The starting design is an 84-residue minibinder that lays two helices against its target, a pyridoxamine 5'-phosphate oxidase family protein from Eubacteriales. All structures and binding outcomes here are computed predictions, not measurements.

Target: MYLLLNTSYKDNMELNYNVAMEEIFNQLGSKKIMVLATSFEDRVTARNMSCIMMNQKVYFQTDRNFLKSLQMIENPNVALCVDNIQMEGVAKIIGNADDAPEFCELYKKSFRASYDAYTHLINQIIIEVEPTFITLWKYADGHMPFRDFVDCKQNKAYREMYDISK

Starting design: MLSNEALEEFAFLSTELMDENEYFPGIKEFAKEASSTFEEVRELDDKEEIKAKFKGYAEVARKNLGPEAEAEAKERLNRILASM

A model of the two together, with the target as the first chain:
Amino acid sequence: MYLLLNTSYKDNMELNYNVAMEEIFNQLGSKKIMVLATSFEDRVTARNMSCIMMNQKVYFQTDRNFLKSLQMIENPNVALCVDNIQMEGVAKIIGNADDAPEFCELYKKSFRASYDAYTHLINQIIIEVEPTFITLWKYADGHMPFRDFVDCKQNKAYREMYDISK
Amino acid sequence: MLSNEALEEFAFLSTELMDENEYFPGIKEFAKEASSTFEEVRELDDKEEIKAKFKGYAEVARKNLGPEAEAEAKERLNRILASM
């Protein structure tokens, strides 16, 4: 019986960082509705956000006085989630509409009614999220789950590997 | 006066209605009403004045986006009013 010799340990296989990041942002595309999680102290909140992707960062707009904005000002660490992508990142206010013409151009194309309604209001701000760590859930043949990880702080990417021989 | 949490709920309602109904011919008129109502109600203290603005918003939603949008608006706005 193979059971007593069937010990295993996990290794991570190194991946090309740039290829992994390109895969993720190609999947996200230029626009996507993503769940944004924000927190301050013990309170965590989350909601859908209309996001624009540029230069491998995520952008959205909100009112500076909303709870999500107050949380991000006090704690800029955020999470974004959609489909099989789990992203951790750092949020920062990059200004208003006049400060972000590229964002406005893309947002107008992507979310025109929301652009028309809100983008130029006096309290509206634009938030940039720079990714710090991304998890991508995948399935091999036979529906076995595994994960790719991208450490954006170290520019490293790796795949979760299992070795059942030994 | 509406709290920032209630204003956020209103803005979220408006965004959902705009996203769900983006191809309606009236979408631009509704977007203008969503923006103007948002700015007006954040400056109001009186619950009856806020309720009147919300009623106008729901009427514009019906006119431009149809009766299902009006019904959703009324339901969500009543919850916002109840939170005052």

From the binder's first helix, Glu8 meets target Phe66, Leu67 and Lys68, while Met18 lies against the target helix bearing Ala113 and Tyr118. From the second, Phe38 nestles against target Phe66, Tyr118 and Leu121. Every mutation is in the binder, and each design is compared with the reference, the best so far.

Q: Is binding diminished with tyrosine in place of Asn4, threonine in place of Glu8 and threonine in place of Asp19?

A: Yes, sharply, the prediction says. No reliable complex emerges. Threonine lacks the charge and reach with which Glu8 engages target Lys68, one possible cause among three.

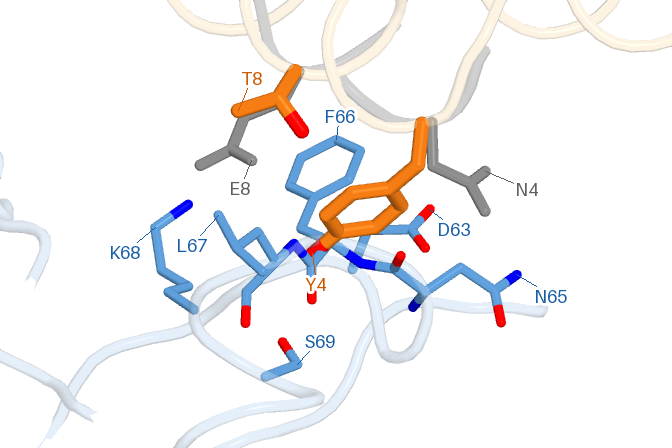
Thr8 and Tyr4 overlaid on the reference pose near target Asn65 to Lys68, with old side chains gray, new ones orange and target residues blue. Throughout, dashed lines are the polar contacts of just the one model drawn; only those that persist from model to model count as bonds in the text.

Q: Do phenylalanine in place of Ala11, glutamine in place of Ser14 and glutamate in place of Ser35 undermine the reference?

A: Yes, predicted binding falls steeply, with no dependable pose. All three are larger, so crowding near target Phe66, Ala117 and Tyr118 is plausible.

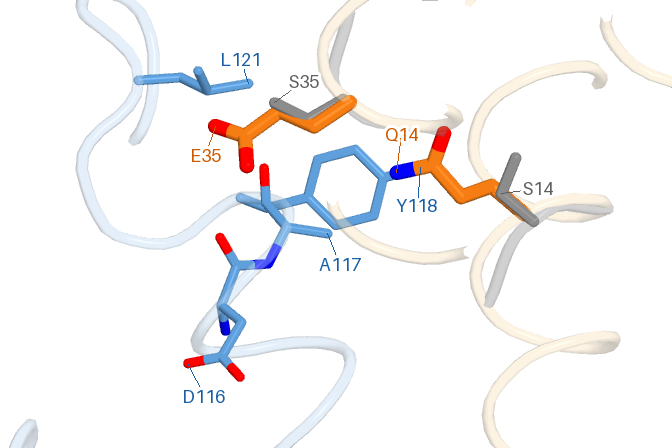
Glu35 and Gln14 overlaid on the reference pose near target Ala117 and Tyr118.

Q: Would glutamine in place of Ala11, aspartate in place of Phe12 and lysine in place of Glu43 strengthen the grip?

A: Yes, predicted binding strengthens greatly. Gln11 keeps alanine's contact with target Phe66, reaches Tyr118 and hydrogen-bonds to Gln124. Asp12 forms a salt bridge with target Lys68, where phenylalanine had no steady partner. Lys43 stays clear, and binder Arg42 loses its bridge to target Asp63. The new polar pairings probably help, though neither is tested alone. This becomes the reference.

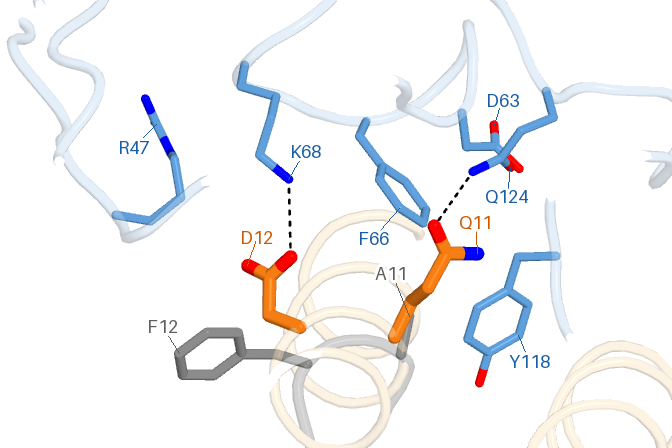
Gln11 and Asp12 with target Phe66, Lys68, Tyr118 and Gln124.

Q: With aspartate in place of Glu8, tryptophan in place of Met18 and tryptophan in place of Ala31, is binding more or less avid?

A: Far less, the modelling suggests, and the pose is uncertain. Both old residues at 18 and 31 touch target Ala113, where two bulky rings may not fit.

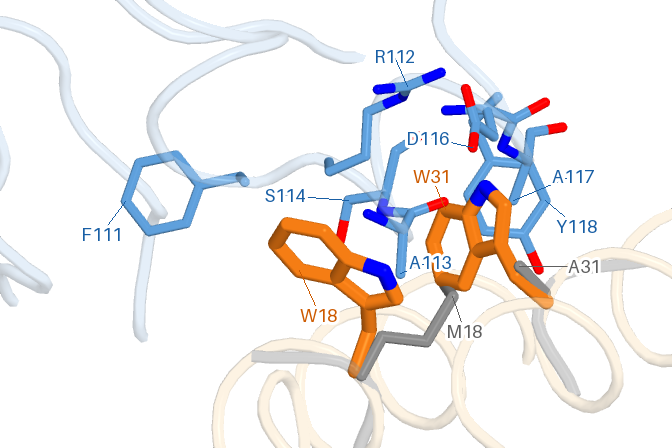
Trp18 and Trp31 overlaid on the reference pose near target Ala113 and Ala117.

Q: Would threonine in place of Asp19, lysine in place of Ser35 and glutamine in place of Glu39 hurt the grip?

A: Yes, a large weakening is expected. In the reference, Asp19 hydrogen-bonds to target Ser50 and Ser114 and touches Phe111. Thr19 keeps only Ser50, adding contact with target Ile33. Lys35 loses serine's hydrogen bond to the target's Ala117 backbone, while Gln39 still meets target Leu121. The missing hydrogen bonds are likely culprits.

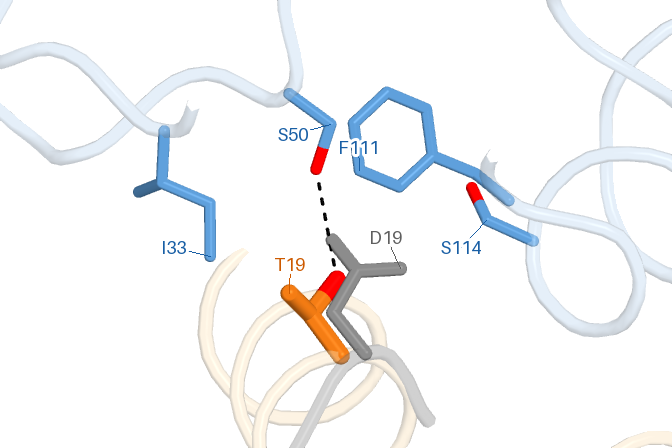
Thr19 with target Ile33, Ser50, Phe111 and Ser114.

Q: Is binding diminished with leucine in place of Met18, arginine in place of Glu20 and leucine in place of Met84?

A: No, it is predicted to be enhanced. Leu18 keeps target Ala113 and Ser114 but gives up Ala117 and Tyr118. Positions 20 and 84 have no steady partners before or after, so the contacts leave the gain unexplained. This becomes the reference.

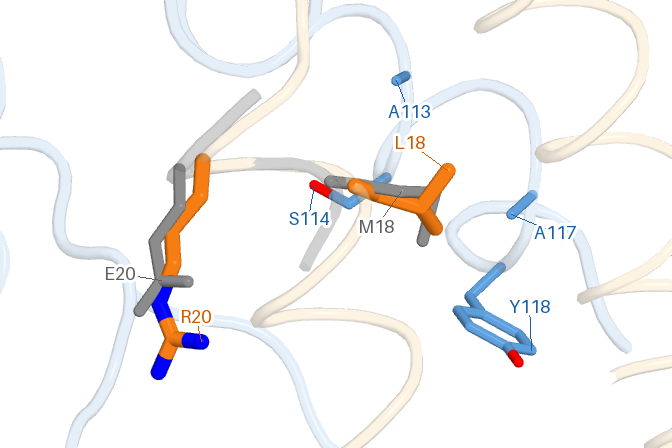
The Leu18 and Arg20 design with target Ala113, Ser114, Ala117 and Tyr118.

Q: Do asparagine in place of Glu5, leucine in place of Asp19 and phenylalanine in place of Glu39 undermine the reference?

A: Yes, severely, by prediction, leaving no trustworthy pose. Asparagine cannot replace Glu5's salt bridge to target Arg43, and leucine's side chain cannot hydrogen-bond to the two target serines. Either loss could matter.

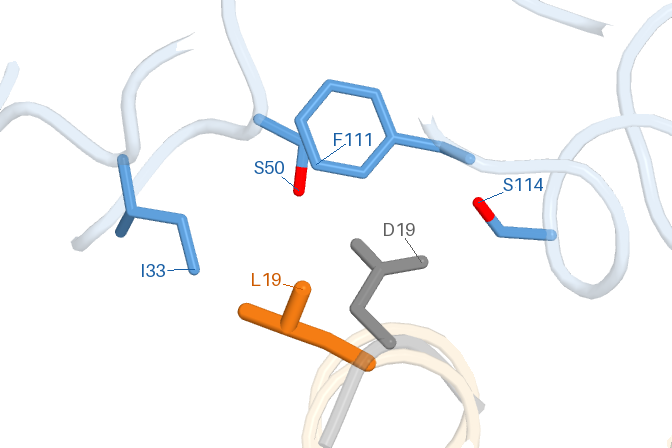
Leu19 overlaid on the reference pose near target Ser50, Phe111 and Ser114.

Q: Would valine in place of Glu8, histidine in place of Leu18 and tryptophan in place of Glu22 strengthen the grip?

A: No, the computed grip is much weaker and the placement unresolved. Glu8 pairs with target Lys68 and hydrogen-bonds to the backbone of Leu67 and Lys68. Valine's side chain can do neither, which may contribute.

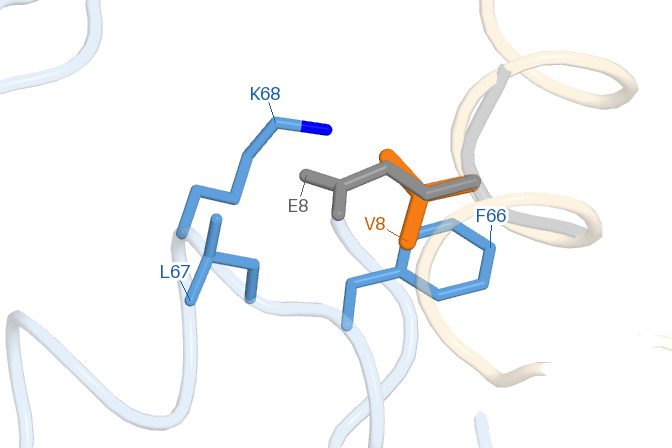
Val8 overlaid on the reference pose near target Phe66, Leu67 and Lys68.

Q: With isoleucine in place of Leu7, serine in place of Ala34 and methionine in place of Arg42, is binding more or less avid?

A: Less, the prediction suggests. Ile7 sits closer to target Phe66, but Met42 loses arginine's faint contacts and Ser34 lacks alanine's backbone hydrogen bond to target Tyr118. Neighboring Ser35 also releases target Ala117, suggesting that the second helix sits less snugly.

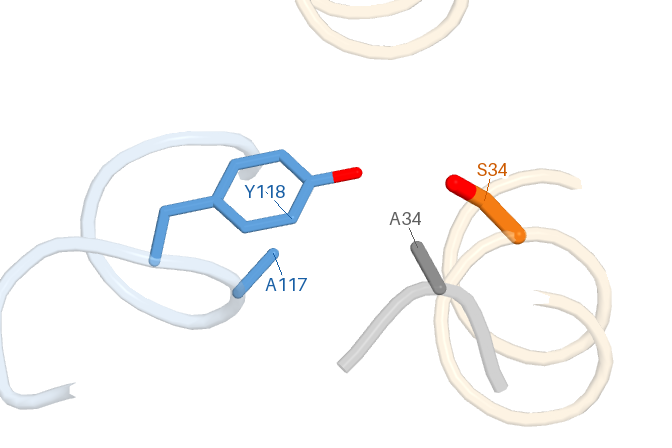
Ser34 with target Ala117 and Tyr118.

Q: Would tyrosine in place of Phe10, asparagine in place of Thr15 and proline in place of Ala34 hurt the grip?

A: Yes, a heavy loss is predicted, without a credible pose. Phe10 and Thr15 only graze the target. Proline may distort the second helix just where its backbone bonds to target Tyr118.

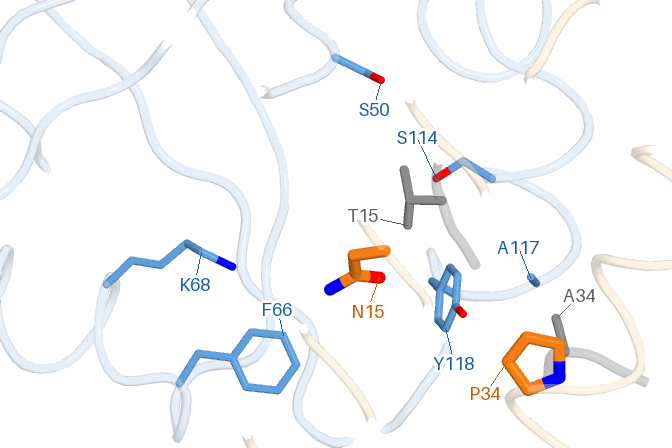
Asn15 and Pro34 overlaid on the reference pose near target Ser114 and Tyr118.

Q: Is binding diminished with methionine in place of each of Gln11, Leu18 and Leu84?

A: No, predicted binding is about the same. Met11 still touches target Phe66, Tyr118 and Gln124 without the hydrogen bond, Met18 regains target Ala117 and Tyr118, and Met84 stays clear. Added packing may offset the lost bond. The reference stands.

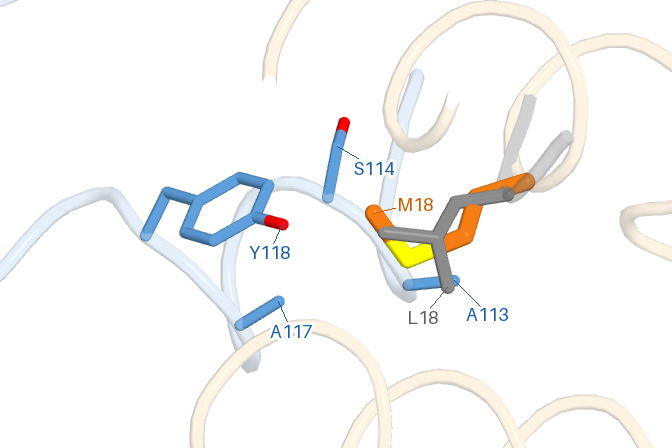
Met18 with target Ala113, Ser114, Ala117 and Tyr118.

Q: Do serine in place of Asn4, glutamine in place of Glu8 and phenylalanine in place of Ala31 undermine the reference?

A: Yes, modelled binding drops markedly, and no clear pose forms. Glutamine keeps Glu8's length but not its charge, while phenylalanine may crowd target Ala113 and Ala117, which alanine just brushes.

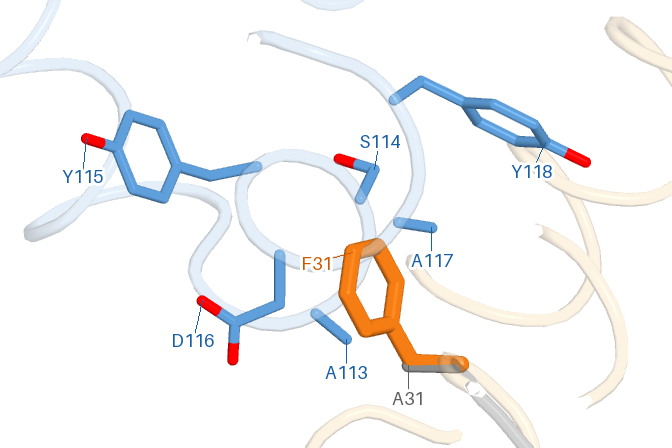
Phe31 overlaid on the reference pose near target Ala113 and Ala117.

Q: Would aspartate in place of Glu8, phenylalanine in place of Leu18 and methionine in place of Glu22 strengthen the grip?

A: No, it is predicted to weaken greatly. Asp8 keeps the bridge to target Lys68 but loses both backbone hydrogen bonds, suggesting that charge needs reach too. Phe18 adds target Ala117 and Tyr118, yet neighboring Asp19 loses target Phe111 and Ser114, and Gln11 its bond to target Gln124. Met22 has no steady partner.

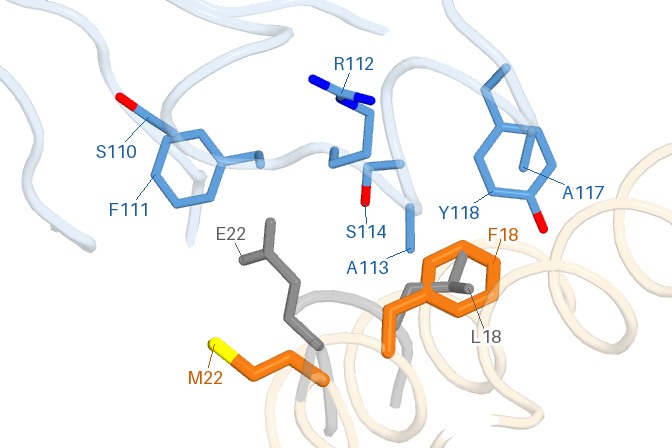
Phe18 and Met22 with the target stretch around Phe111, Ala113 and Tyr118.

Q: With asparagine in place of Glu8, isoleucine in place of Glu22 and valine in place of Ile27, is binding more or less avid?

A: Much less, as computed. Asn8 hydrogen-bonds to target Lys68 but forfeits the salt bridge and backbone bonds, a plausible cost. Ile22 gains target Ala113 as the shorter Val27 nearly leaves it.

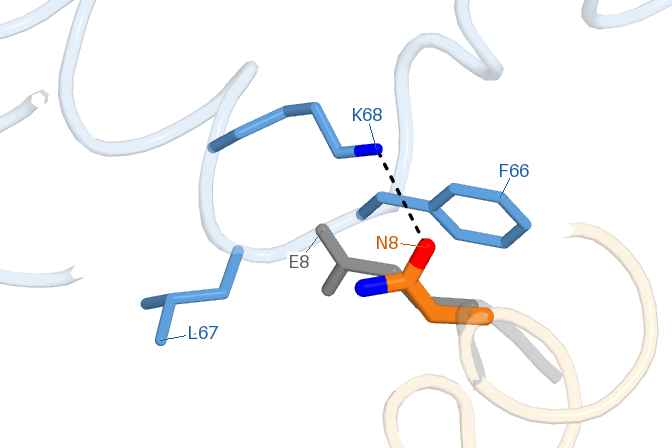
Asn8 with target Phe66, Leu67 and Lys68.

Q: Would arginine in place of Gln11, tyrosine in place of Leu18 and tyrosine in place of Ala34 hurt the grip?

A: Yes, it is expected to suffer badly. Arg11 preserves glutamine's contacts, and Tyr18 trades target Ser114 for Tyr118. Tyr34 presses on target Tyr118 without the backbone hydrogen bond, and binder Ser14 loses that same partner. The added rings may disturb the fit there.

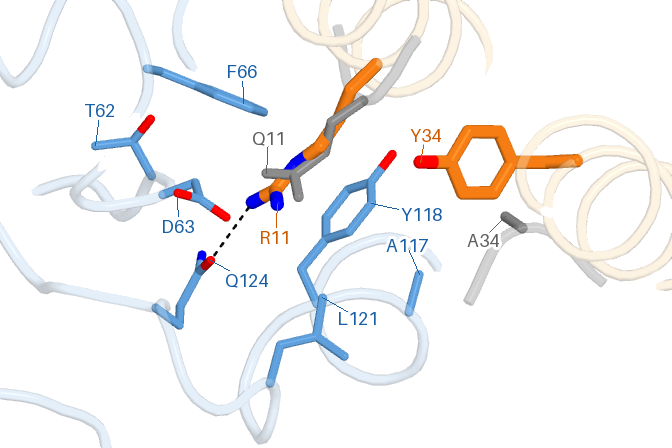
Arg11 and Tyr34 with target Phe66, Tyr118 and Gln124.

Q: Is binding diminished with alanine in place of Glu8, tryptophan in place of Leu18 and valine in place of Glu22?

A: Yes, greatly, by prediction, with no settled pose. Alanine removes Glu8's carboxylate, and tryptophan may overfill the space beside target Ala113 and Ser114.

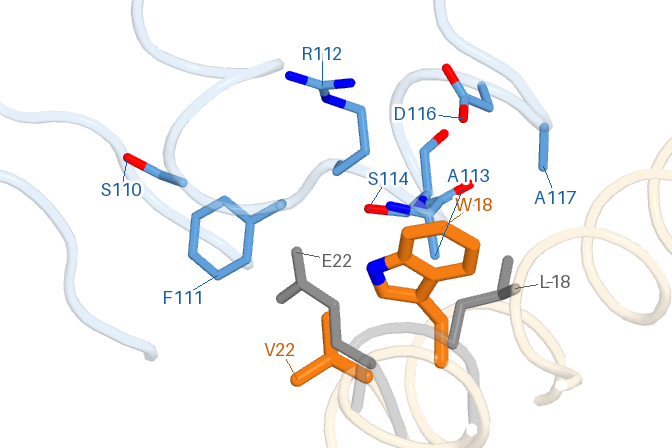
Trp18 and Val22 overlaid on the reference pose near target Arg112, Ala113 and Ser114.

Q: Do leucine in place of Asp12, valine in place of Ile27 and methionine in place of Phe38 undermine the reference?

A: Yes, predicted binding is far weaker. Leu12 loses the bridge to target Lys68, Val27 retreats from target Ala113, and Met38 keeps target Phe66 and Tyr118 but misses Leu121. Binder Arg42 regains target Asp63, apparently too little to compensate.

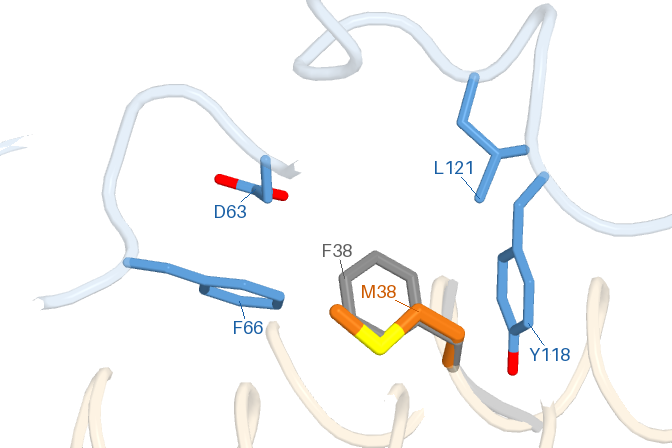
Met38 with target Phe66, Tyr118 and Leu121.

The best design overall carries Gln11, Asp12, Leu18, Arg20, Lys43 and Leu84, and is predicted to bind far better than the start.

Final design: MLSNEALEEFQDLSTELLDRNEYFPGIKEFAKEASSTFEEVRKLDDKEEIKAKFKGYAEVARKNLGPEAEAEAKERLNRILASL

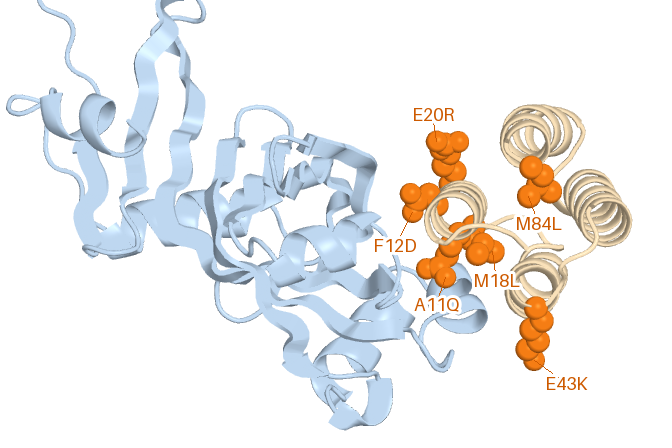
The whole final complex, target pale blue and binder pale orange, with side chains that differ from the start as orange spheres.

Because mutations come in threes, each position's preference is an inference. The predictions favor acids facing target Lys68: glutamate at binder position 8, long enough to reach the backbone too, and aspartate at 12. They favor aspartate at 19 for target Ser50 and Ser114. Around target Phe66, Tyr118 and Leu121, they favor phenylalanine at 38 and glutamine or methionine at 11. Along the target's Ala113 helix, they favor leucine or methionine at 18, isoleucine at 27, alanine at 31 and 34, and serine at 35. They disfavor shortening or neutralizing those acids, aromatic rings at 18, 31 or 34, and proline at 34.